Target, the phosphocarrier protein HPr from Eubacteriales: MKTATYTVTNALGIHARPAADIARFVGKHKSEVTLTNGAKKANGKSVLMITALGAKKGAEVTVTVSGEDEEEVFTQLDDMFAHGFYEE

Starting binder, a nanobody: QVQLVESGGGLVRPGGSLRLSCAASGSIDRHSIRGWYRQAPGKQRELVARINYFGYAKYADSVKGRFTISRDNAKNAVYLQMNSLKPEDTAVYYCNARIYSRGPQDYWGQGTQVTVSS

Structure prediction before any mutation:
């Protein structure tokens, strides 16, 4: 199991595009992914749930990845969060 | 058990172009973060470009607009298209793969020489 907490740095936060990127990627993998913003939790395979996190710029989001391919999945999610989903 | 192999280096005149290729094999996961680094004489190794699985890329300021990194996940290959080459681009170029395990783990190729000279 791998877990980390990120501060969301891009202006639009975790909106439809980052949510779709995450869900599509996670859906192709075997690991279970949970994203948490305060009391809200999202299944990493669900665009709707990820968007519903309401994770705006400055939000602290915890990412948890568990499964046989957790290194591959965590590597990409870590990169996306660390670079603000490649958005200003 | 060499896992990253660079090709495409060579001698080119200023303003010319080269395309570097990096083939990955063995245990190098095609979901790794990939990159190109370079080391010029008398300098430290520096990032040139990196690209994630989604295709999002980051570039060093000195190469923006001239170099393009791309990847072919099906072939587990990464490319660096280098246009408008300058003498300052002369360096050994290294392919990199990064995966996050108990922290970042880096895998390096042997390097390919790029020389930009009149």

The site is largely helical, spanning target Arg17 to Lys28 and Glu71 to His83, with Lys2 on a strand and Tyr86 in a loop. It mixes acidic residues with the nonpolar Phe25, Phe74 and Met80. Numbering is sequential along each chain and follows no antibody scheme. All structures and binding changes are computed, not measured in the laboratory. Each mutant is built on and compared with the current lead, initially the starting binder.

## Mutant 1

Ser32Ile, Ile33Val and Arg50Asn are combined. Binder Ser32 grazes target Gln76, and Ile33 rests on target Thr75 and Asp79. Binder Arg50 forms a salt bridge with target Asp79 and hydrogen bonds with His83 and Tyr86. The mutant complex is predicted to form far less readily. Ile32 makes only glancing contact, Val33 retains just target Asp79, and Asn50 has no lasting partner. The lost salt bridge is a plausible cause, though it is not tested alone.

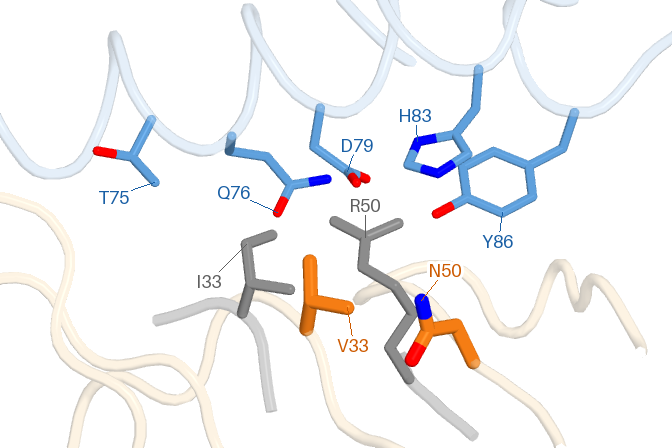
Ile33Val and Arg50Asn near target Thr75, Gln76, Asp79, His83 and Tyr86, with old side chains gray, new ones orange and target residues blue. Throughout, dashed lines are the polar contacts of just the one model drawn; some don't hold up in repeat predictions, and the text doesn't count them.

## Mutant 2

His31Ile, Tyr56Asn and Ala57Pro come together. Binder His31 lies against target His29 and Glu72, its backbone bonding to Gln76. Binder Tyr56 hydrogen-bonds to target Arg17 and Asp21 and contacts Met80 and Tyr86, which binder Ala57 brushes. Predicted affinity goes down sharply. No reliable binding geometry emerges, so the cause is unresolved, although proline may distort CDR2.

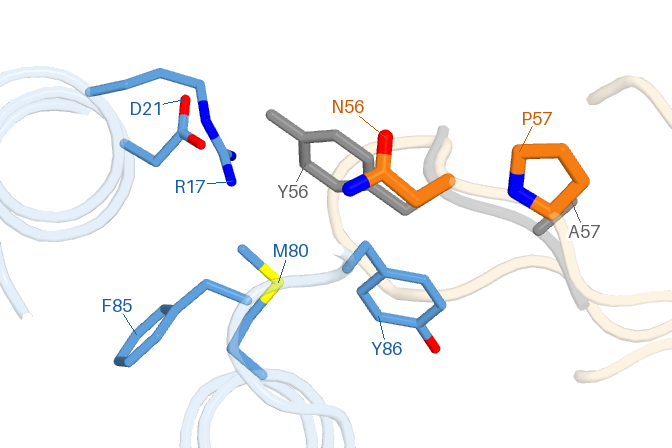
Tyr56Asn and Ala57Pro, overlaid on the earlier pose, with target Arg17, Asp21, Met80 and Tyr86.

## Mutant 3

His31Leu, Tyr53Arg and Tyr56Leu revisit binder positions 31 and 56 and replace a ring that lies on target Phe25 and Gln76. Swapping them in is expected to leave a much weaker binder. Its placement is uncertain, and the simultaneous loss of several rings prevents attribution to any one.

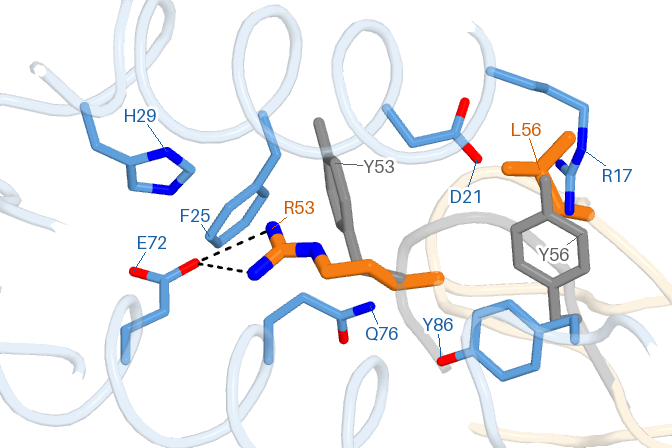
Tyr53Arg and Tyr56Leu with target Arg17, Asp21, Phe25, Gln76 and Tyr86.

## Mutant 4

Tyr53Pro alone alters the residue whose ring meets target Phe25 and whose backbone hydrogen-bonds to target Gln76. Modelled binding is severely impaired, with no dependable docking. Proline removes the aromatic surface and restricts the backbone, either of which could be responsible.

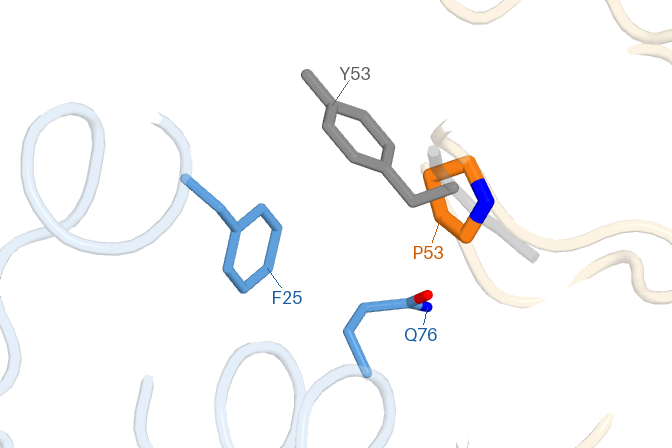
Tyr53Pro, overlaid on the earlier pose, with target Phe25 and Gln76.

## Mutant 5

Ala57Leu enlarges a binder residue that only skims target Tyr86. Upon this substitution, the complex is predicted to form much less readily, and no clear arrangement is found. So faint an original contact does not explain the result; leucine may be too bulky for the local CDR2 conformation.

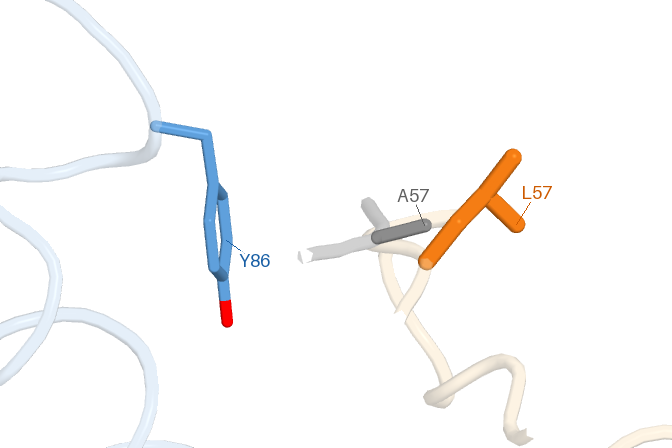
Ala57Leu beside target Tyr86.

## Mutant 6

Tyr53Leu puts an aliphatic side chain in place of the ring against target Phe25 and Gln76. Computed affinity falls steeply. Leu53 reaches the same residues but lacks the backbone hydrogen bond. Elsewhere, binder Asp29, Arg50 and Tyr100 lose interactions with target Glu72, His83 and Asp78, respectively. A flat ring probably seats the binder in a way that hydrophobicity alone cannot.

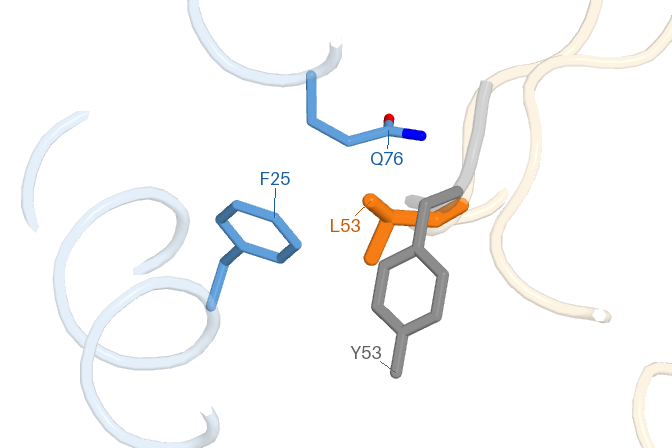
Tyr53Leu with target Phe25 and Gln76.

## Mutant 7

This mutant carries Phe54His, Tyr100Asn and Ser101Leu. Binder Phe54 contacts target Asp21, Phe25 and Met80, while binder Tyr100 covers target Phe74, Thr75 and Asp78. Binder Ser101 hydrogen-bonds to target Lys2 and Glu71. The result is predicted to be a far weaker binder, without a trustworthy bound structure. Disturbing CDR2 and CDR3 together may remove support from both sides of the site.

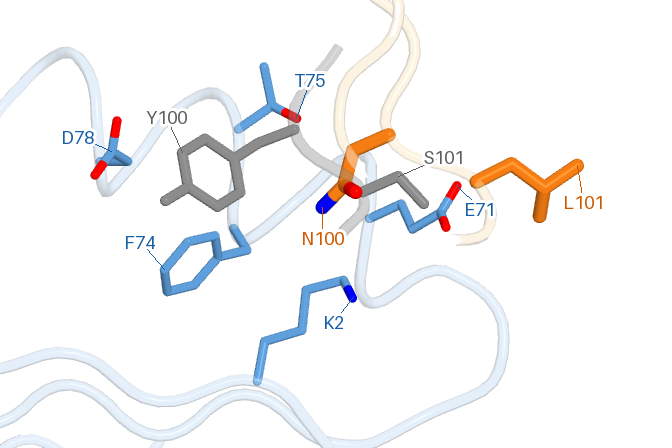
Tyr100Asn and Ser101Leu, overlaid on the earlier pose, with target Lys2, Glu71, Phe74, Thr75 and Asp78.

## Mutant 8

Tyr56Phe deletes only the hydroxyl from the binder residue that hydrogen-bonds to target Arg17 and Asp21. Predicted binding is greatly impaired, and the binder's position is poorly defined. In this background, a large ring with no polar tip probably suits these charged neighbours badly.

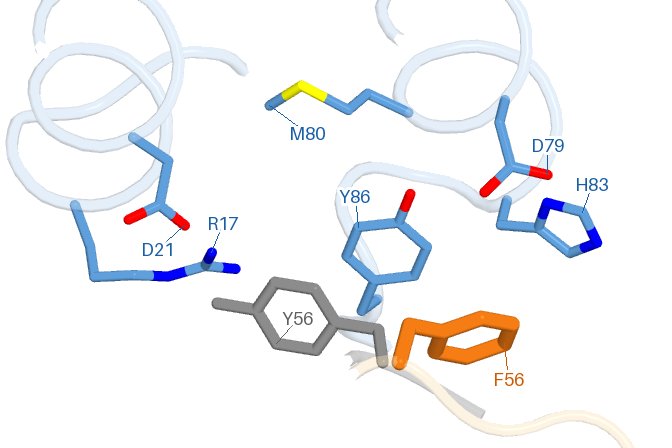
Tyr56Phe with target Arg17, Asp21, Met80 and Tyr86.

## Mutant 9

Phe54Tyr, Tyr56Asp and Arg98Thr alter the binder rings near target Asp21 and Met80, plus an arginine that grazes target Thr75. The complex is expected to form far less readily, and no convincing orientation appears. The shift toward negative charge may be unfavourable against this acidic surface, but the substitutions cannot be separated.

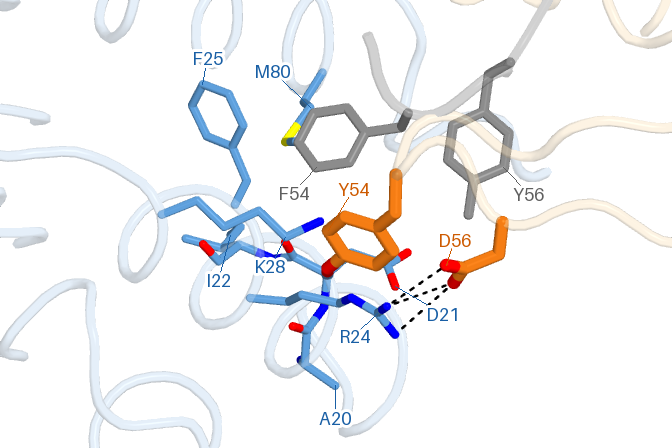
Phe54Tyr and Tyr56Asp with target Asp21, Arg24, Phe25 and Met80.

## Mutant 10

Tyr56Phe returns with Ile99Phe and Tyr100Phe. Binder Ile99 lightly touches target Thr75, and binder Tyr100 spans target Phe74 to Asp78. Modelled affinity drops heavily, again without a reliable structure. Tyr56Phe does this alone, so little can be inferred about the CDR3 changes.

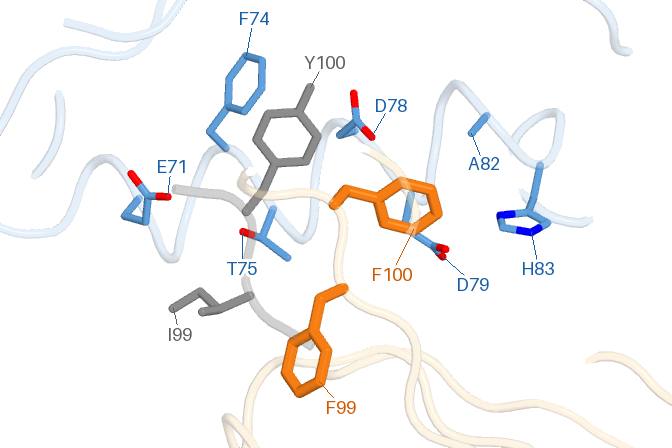
Ile99Phe and Tyr100Phe with target Glu71, Phe74, Thr75, Asp78 and Asp79.

## Mutant 11

Asn52Phe replaces a small binder amide that hydrogen-bonds to target Asp79. Swapping it in is predicted to weaken the binder greatly. No settled complex is obtained, possibly because a large nonpolar ring crowds this polar location.

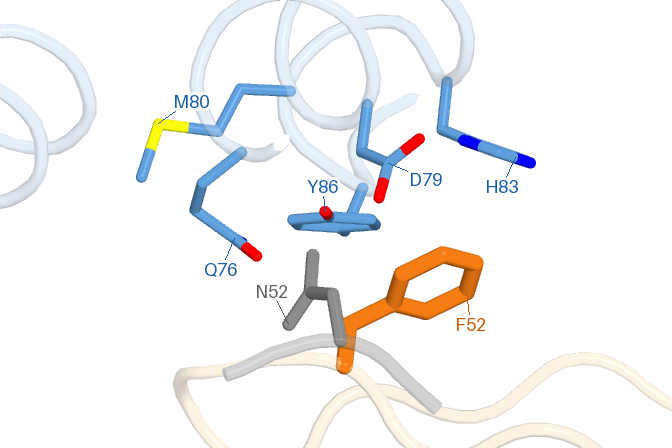
Asn52Phe with target Gln76, Asp79, Met80, His83 and Tyr86.

## Mutant 12

Ile33Pro changes the CDR1 residue resting on target Thr75 and Asp79. Predicted binding is improved, and this mutant becomes the current lead. Pro33 contacts target Gln76 and Asp79, while binder Arg50, Asn52 and Tyr56 gain packing against target His83, Tyr86 and Asp21, respectively. Binder His31 leaves target Glu72, and the hydrogen bonds of binder Asn52 and Tyr53 disappear. Proline may stiffen CDR1 and allow a slight reseating that outweighs these losses.

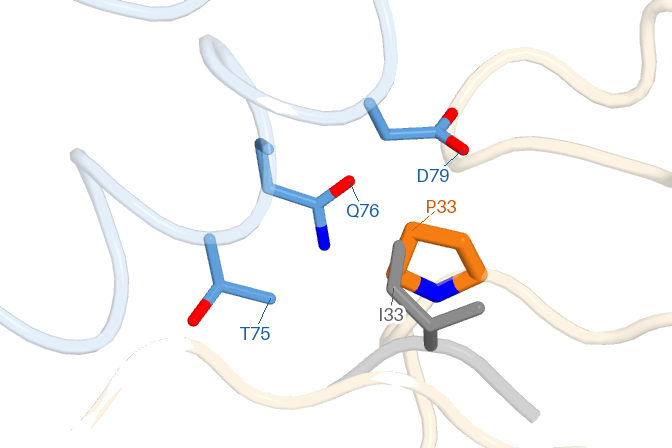
Ile33Pro with target Thr75, Gln76 and Asp79.

## Mutant 13

Asn52Ile is made in the Pro33 lead, where binder Asn52 lies against target Tyr86. The complex is computed to form much less readily and has no well-defined geometry. Together with Asn52Phe, this suggests a need for a compact polar side chain, even without the hydrogen bond to target Asp79.

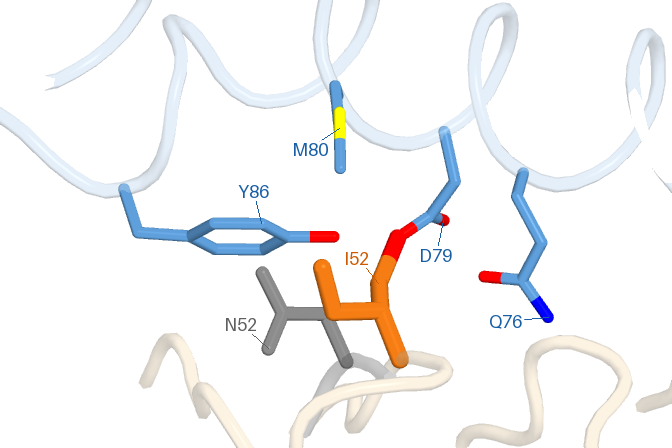
Asn52Ile with target Gln76, Asp79, Met80 and Tyr86.

## Mutant 14

Ile99Gly removes a binder side chain in marginal contact with target Thr75. Predicted affinity goes down markedly. Gly99 keeps that faint contact, but binder Tyr100 loses target Asp78, and the backbone hydrogen bonds from binder Tyr100 and Ser101 to target Thr75 and Lys2 vanish. Isoleucine probably holds CDR3 in shape, whereas glycine loosens it.

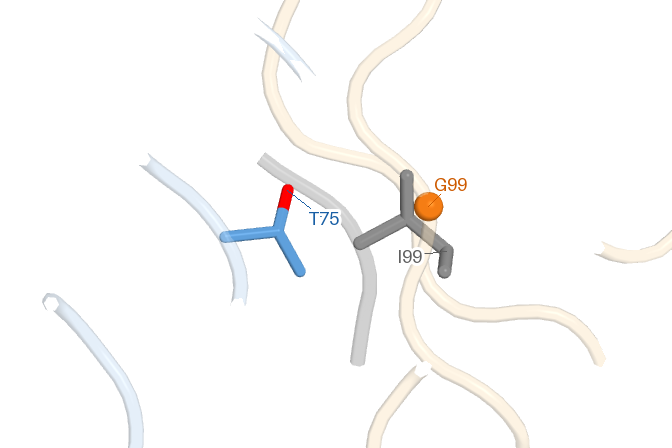
Ile99Gly beside target Thr75.

## Mutant 15

His31Glu, Phe54Leu and Lys58Leu are introduced together. In this lead, the binder His31 backbone bonds to target Gln76, and binder Phe54 contacts target Asp21 and Met80. Binder Lys58 lies along target His83 and Tyr86 and hydrogen-bonds to the His83 backbone. The mutant is predicted to be about an equally good binder, and the lead is unchanged. Glu31 keeps the backbone bond, Leu54 retains target Asp21 but not Met80, and Leu58 keeps the packing without the hydrogen bond. These positions appear tolerant, though opposing effects could cancel.

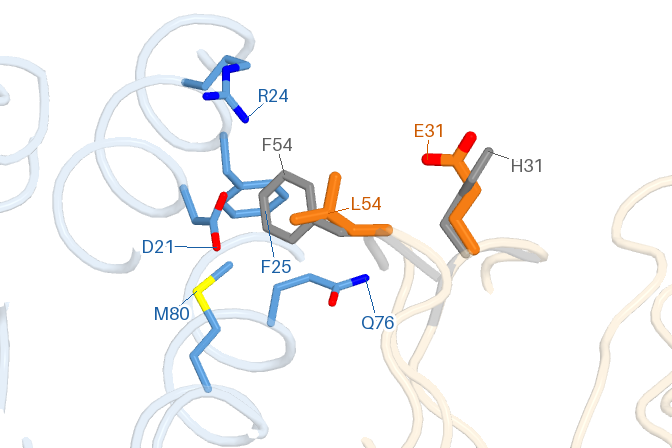
His31Glu and Phe54Leu with target Asp21, Phe25, Gln76 and Met80.

## Mutant 16

Tyr53Ile, Arg98Leu and Tyr100Ala are combined. Binder Tyr53 meets target Phe25 and Gln76, and binder Arg98 now forms a salt bridge with target Asp78. Binder Tyr100 contacts target Lys2, Phe74, Thr75 and Asp78. Modelled binding is impaired. Ile53 keeps its partners, Leu98 lies on target Thr75 and Asp79, and Ala100 reaches only target Glu72 and Thr75. The new packing apparently fails to offset the missing rings and charge pair.

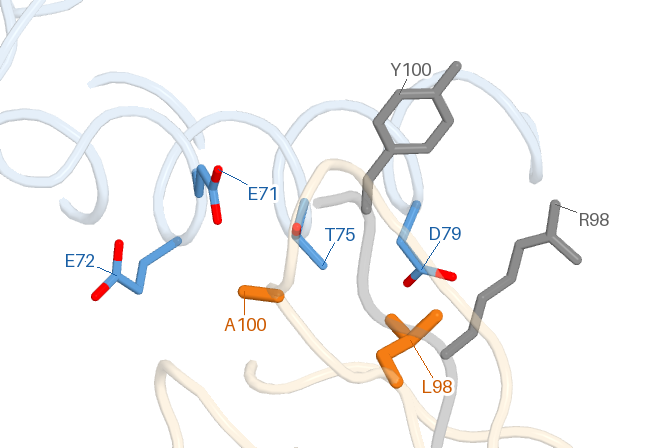
Arg98Leu and Tyr100Ala, with the old binder overlaid on the new pose, near target Glu71, Glu72, Thr75 and Asp79.

## Mutant 17

His31Glu is joined by Tyr56Asn and Ala57Thr. The binder His31 backbone bonds to target Gln76. Binder Tyr56 contacts target Arg17, Asp21 and Tyr86, hydrogen-bonding to Asp21, and binder Ala57 brushes target Tyr86. The complex is predicted to form more readily, and all three substitutions enter the current lead. Glu31 has no persistent partner, Asn56 retains only target Tyr86, and Thr57 still just grazes it. These sparser contacts do not explain the gain, and no single substitution can be credited. Asn56 also appears in mutant 2, whose loss may therefore reflect its other substitutions or the absence of Pro33.

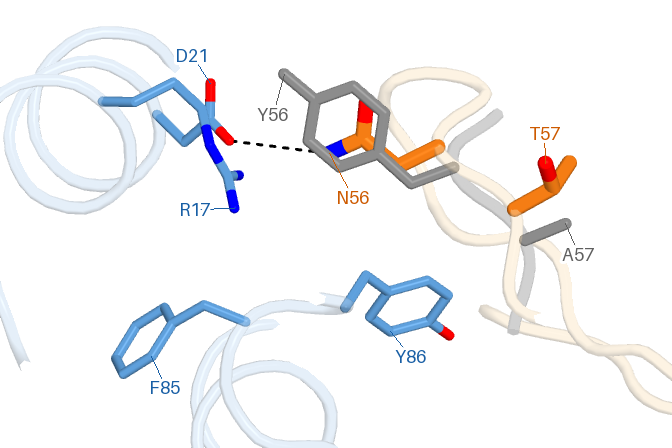
Tyr56Asn and Ala57Thr with target Arg17, Asp21, Phe85 and Tyr86.

## Mutant 18

Ser32Leu, Asn52Asp and Tyr100Asn are added to this lead. Binder Ser32 skims target Thr75, Asn52 meets target Tyr86, and Tyr100 stretches across target Lys2, Phe74, Thr75 and Asp78. Expected affinity falls sharply. Leu32 gains target Gln76, but Asp52 places negative charge near target Asp21, and Asn100 contacts only target Glu71 and Thr75. Binder Ser101 also loses its bond to target Lys2. Charge repulsion and reduced CDR3 coverage probably both contribute.

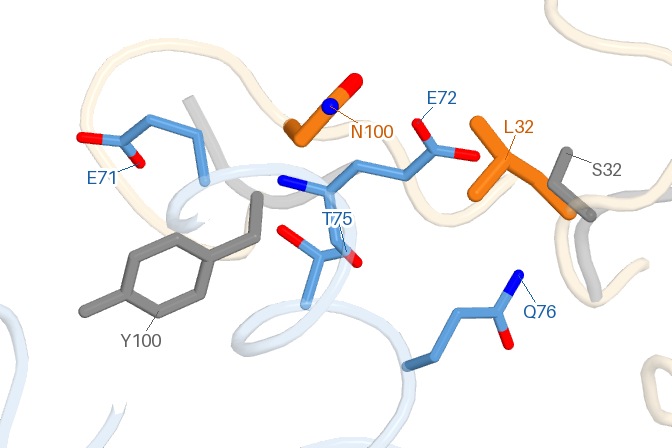
Ser32Leu and Tyr100Asn, with the old binder overlaid on the new pose, near target Glu71, Glu72, Thr75 and Gln76.

## Final design and target preferences

The best design overall is mutant 17, carrying His31Glu, Ile33Pro, Tyr56Asn and Ala57Thr. Its interface is modelled with confidence, and its predicted binding is far better than that of the starting binder.

Final sequence: QVQLVESGGGLVRPGGSLRLSCAASGSIDRESPRGWYRQAPGKQRELVARINYFGNTKYADSVKGRFTISRDNAKNAVYLQMNSLKPEDTAVYYCNARIYSRGPQDYWGQGTQVTVSS

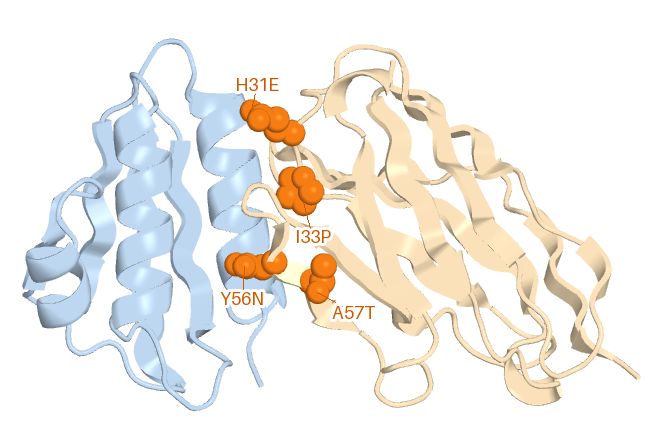
The final complex, with the target pale blue, the binder pale orange and side chains that differ from the start as orange spheres.

The predictions favor a binder that answers the target's acidic helix with positive charge: binder Arg50 pairs with target Asp79, and Arg98 with target Asp78, although neither is varied alone. They also favor rings at binder position 53, against target Phe25 and Gln76, and apparently at 100, across target Lys2, Phe74, Thr75 and Asp78. Proline at binder 33 and isoleucine at 99 seem to help by shaping their loops.

Near target Tyr86, the predictions favor a compact, neutral, polar residue at binder 52, and accept asparagine at 56 with threonine at 57 in the final combination. Binder Phe54 and Lys58 add contacts but appear more replaceable. The changes to avoid are bulky nonpolar residues at binder 52 or 57, leucine or proline at 53, phenylalanine at 56, glycine at 99 and, more tentatively, added negative charge near target Asp21.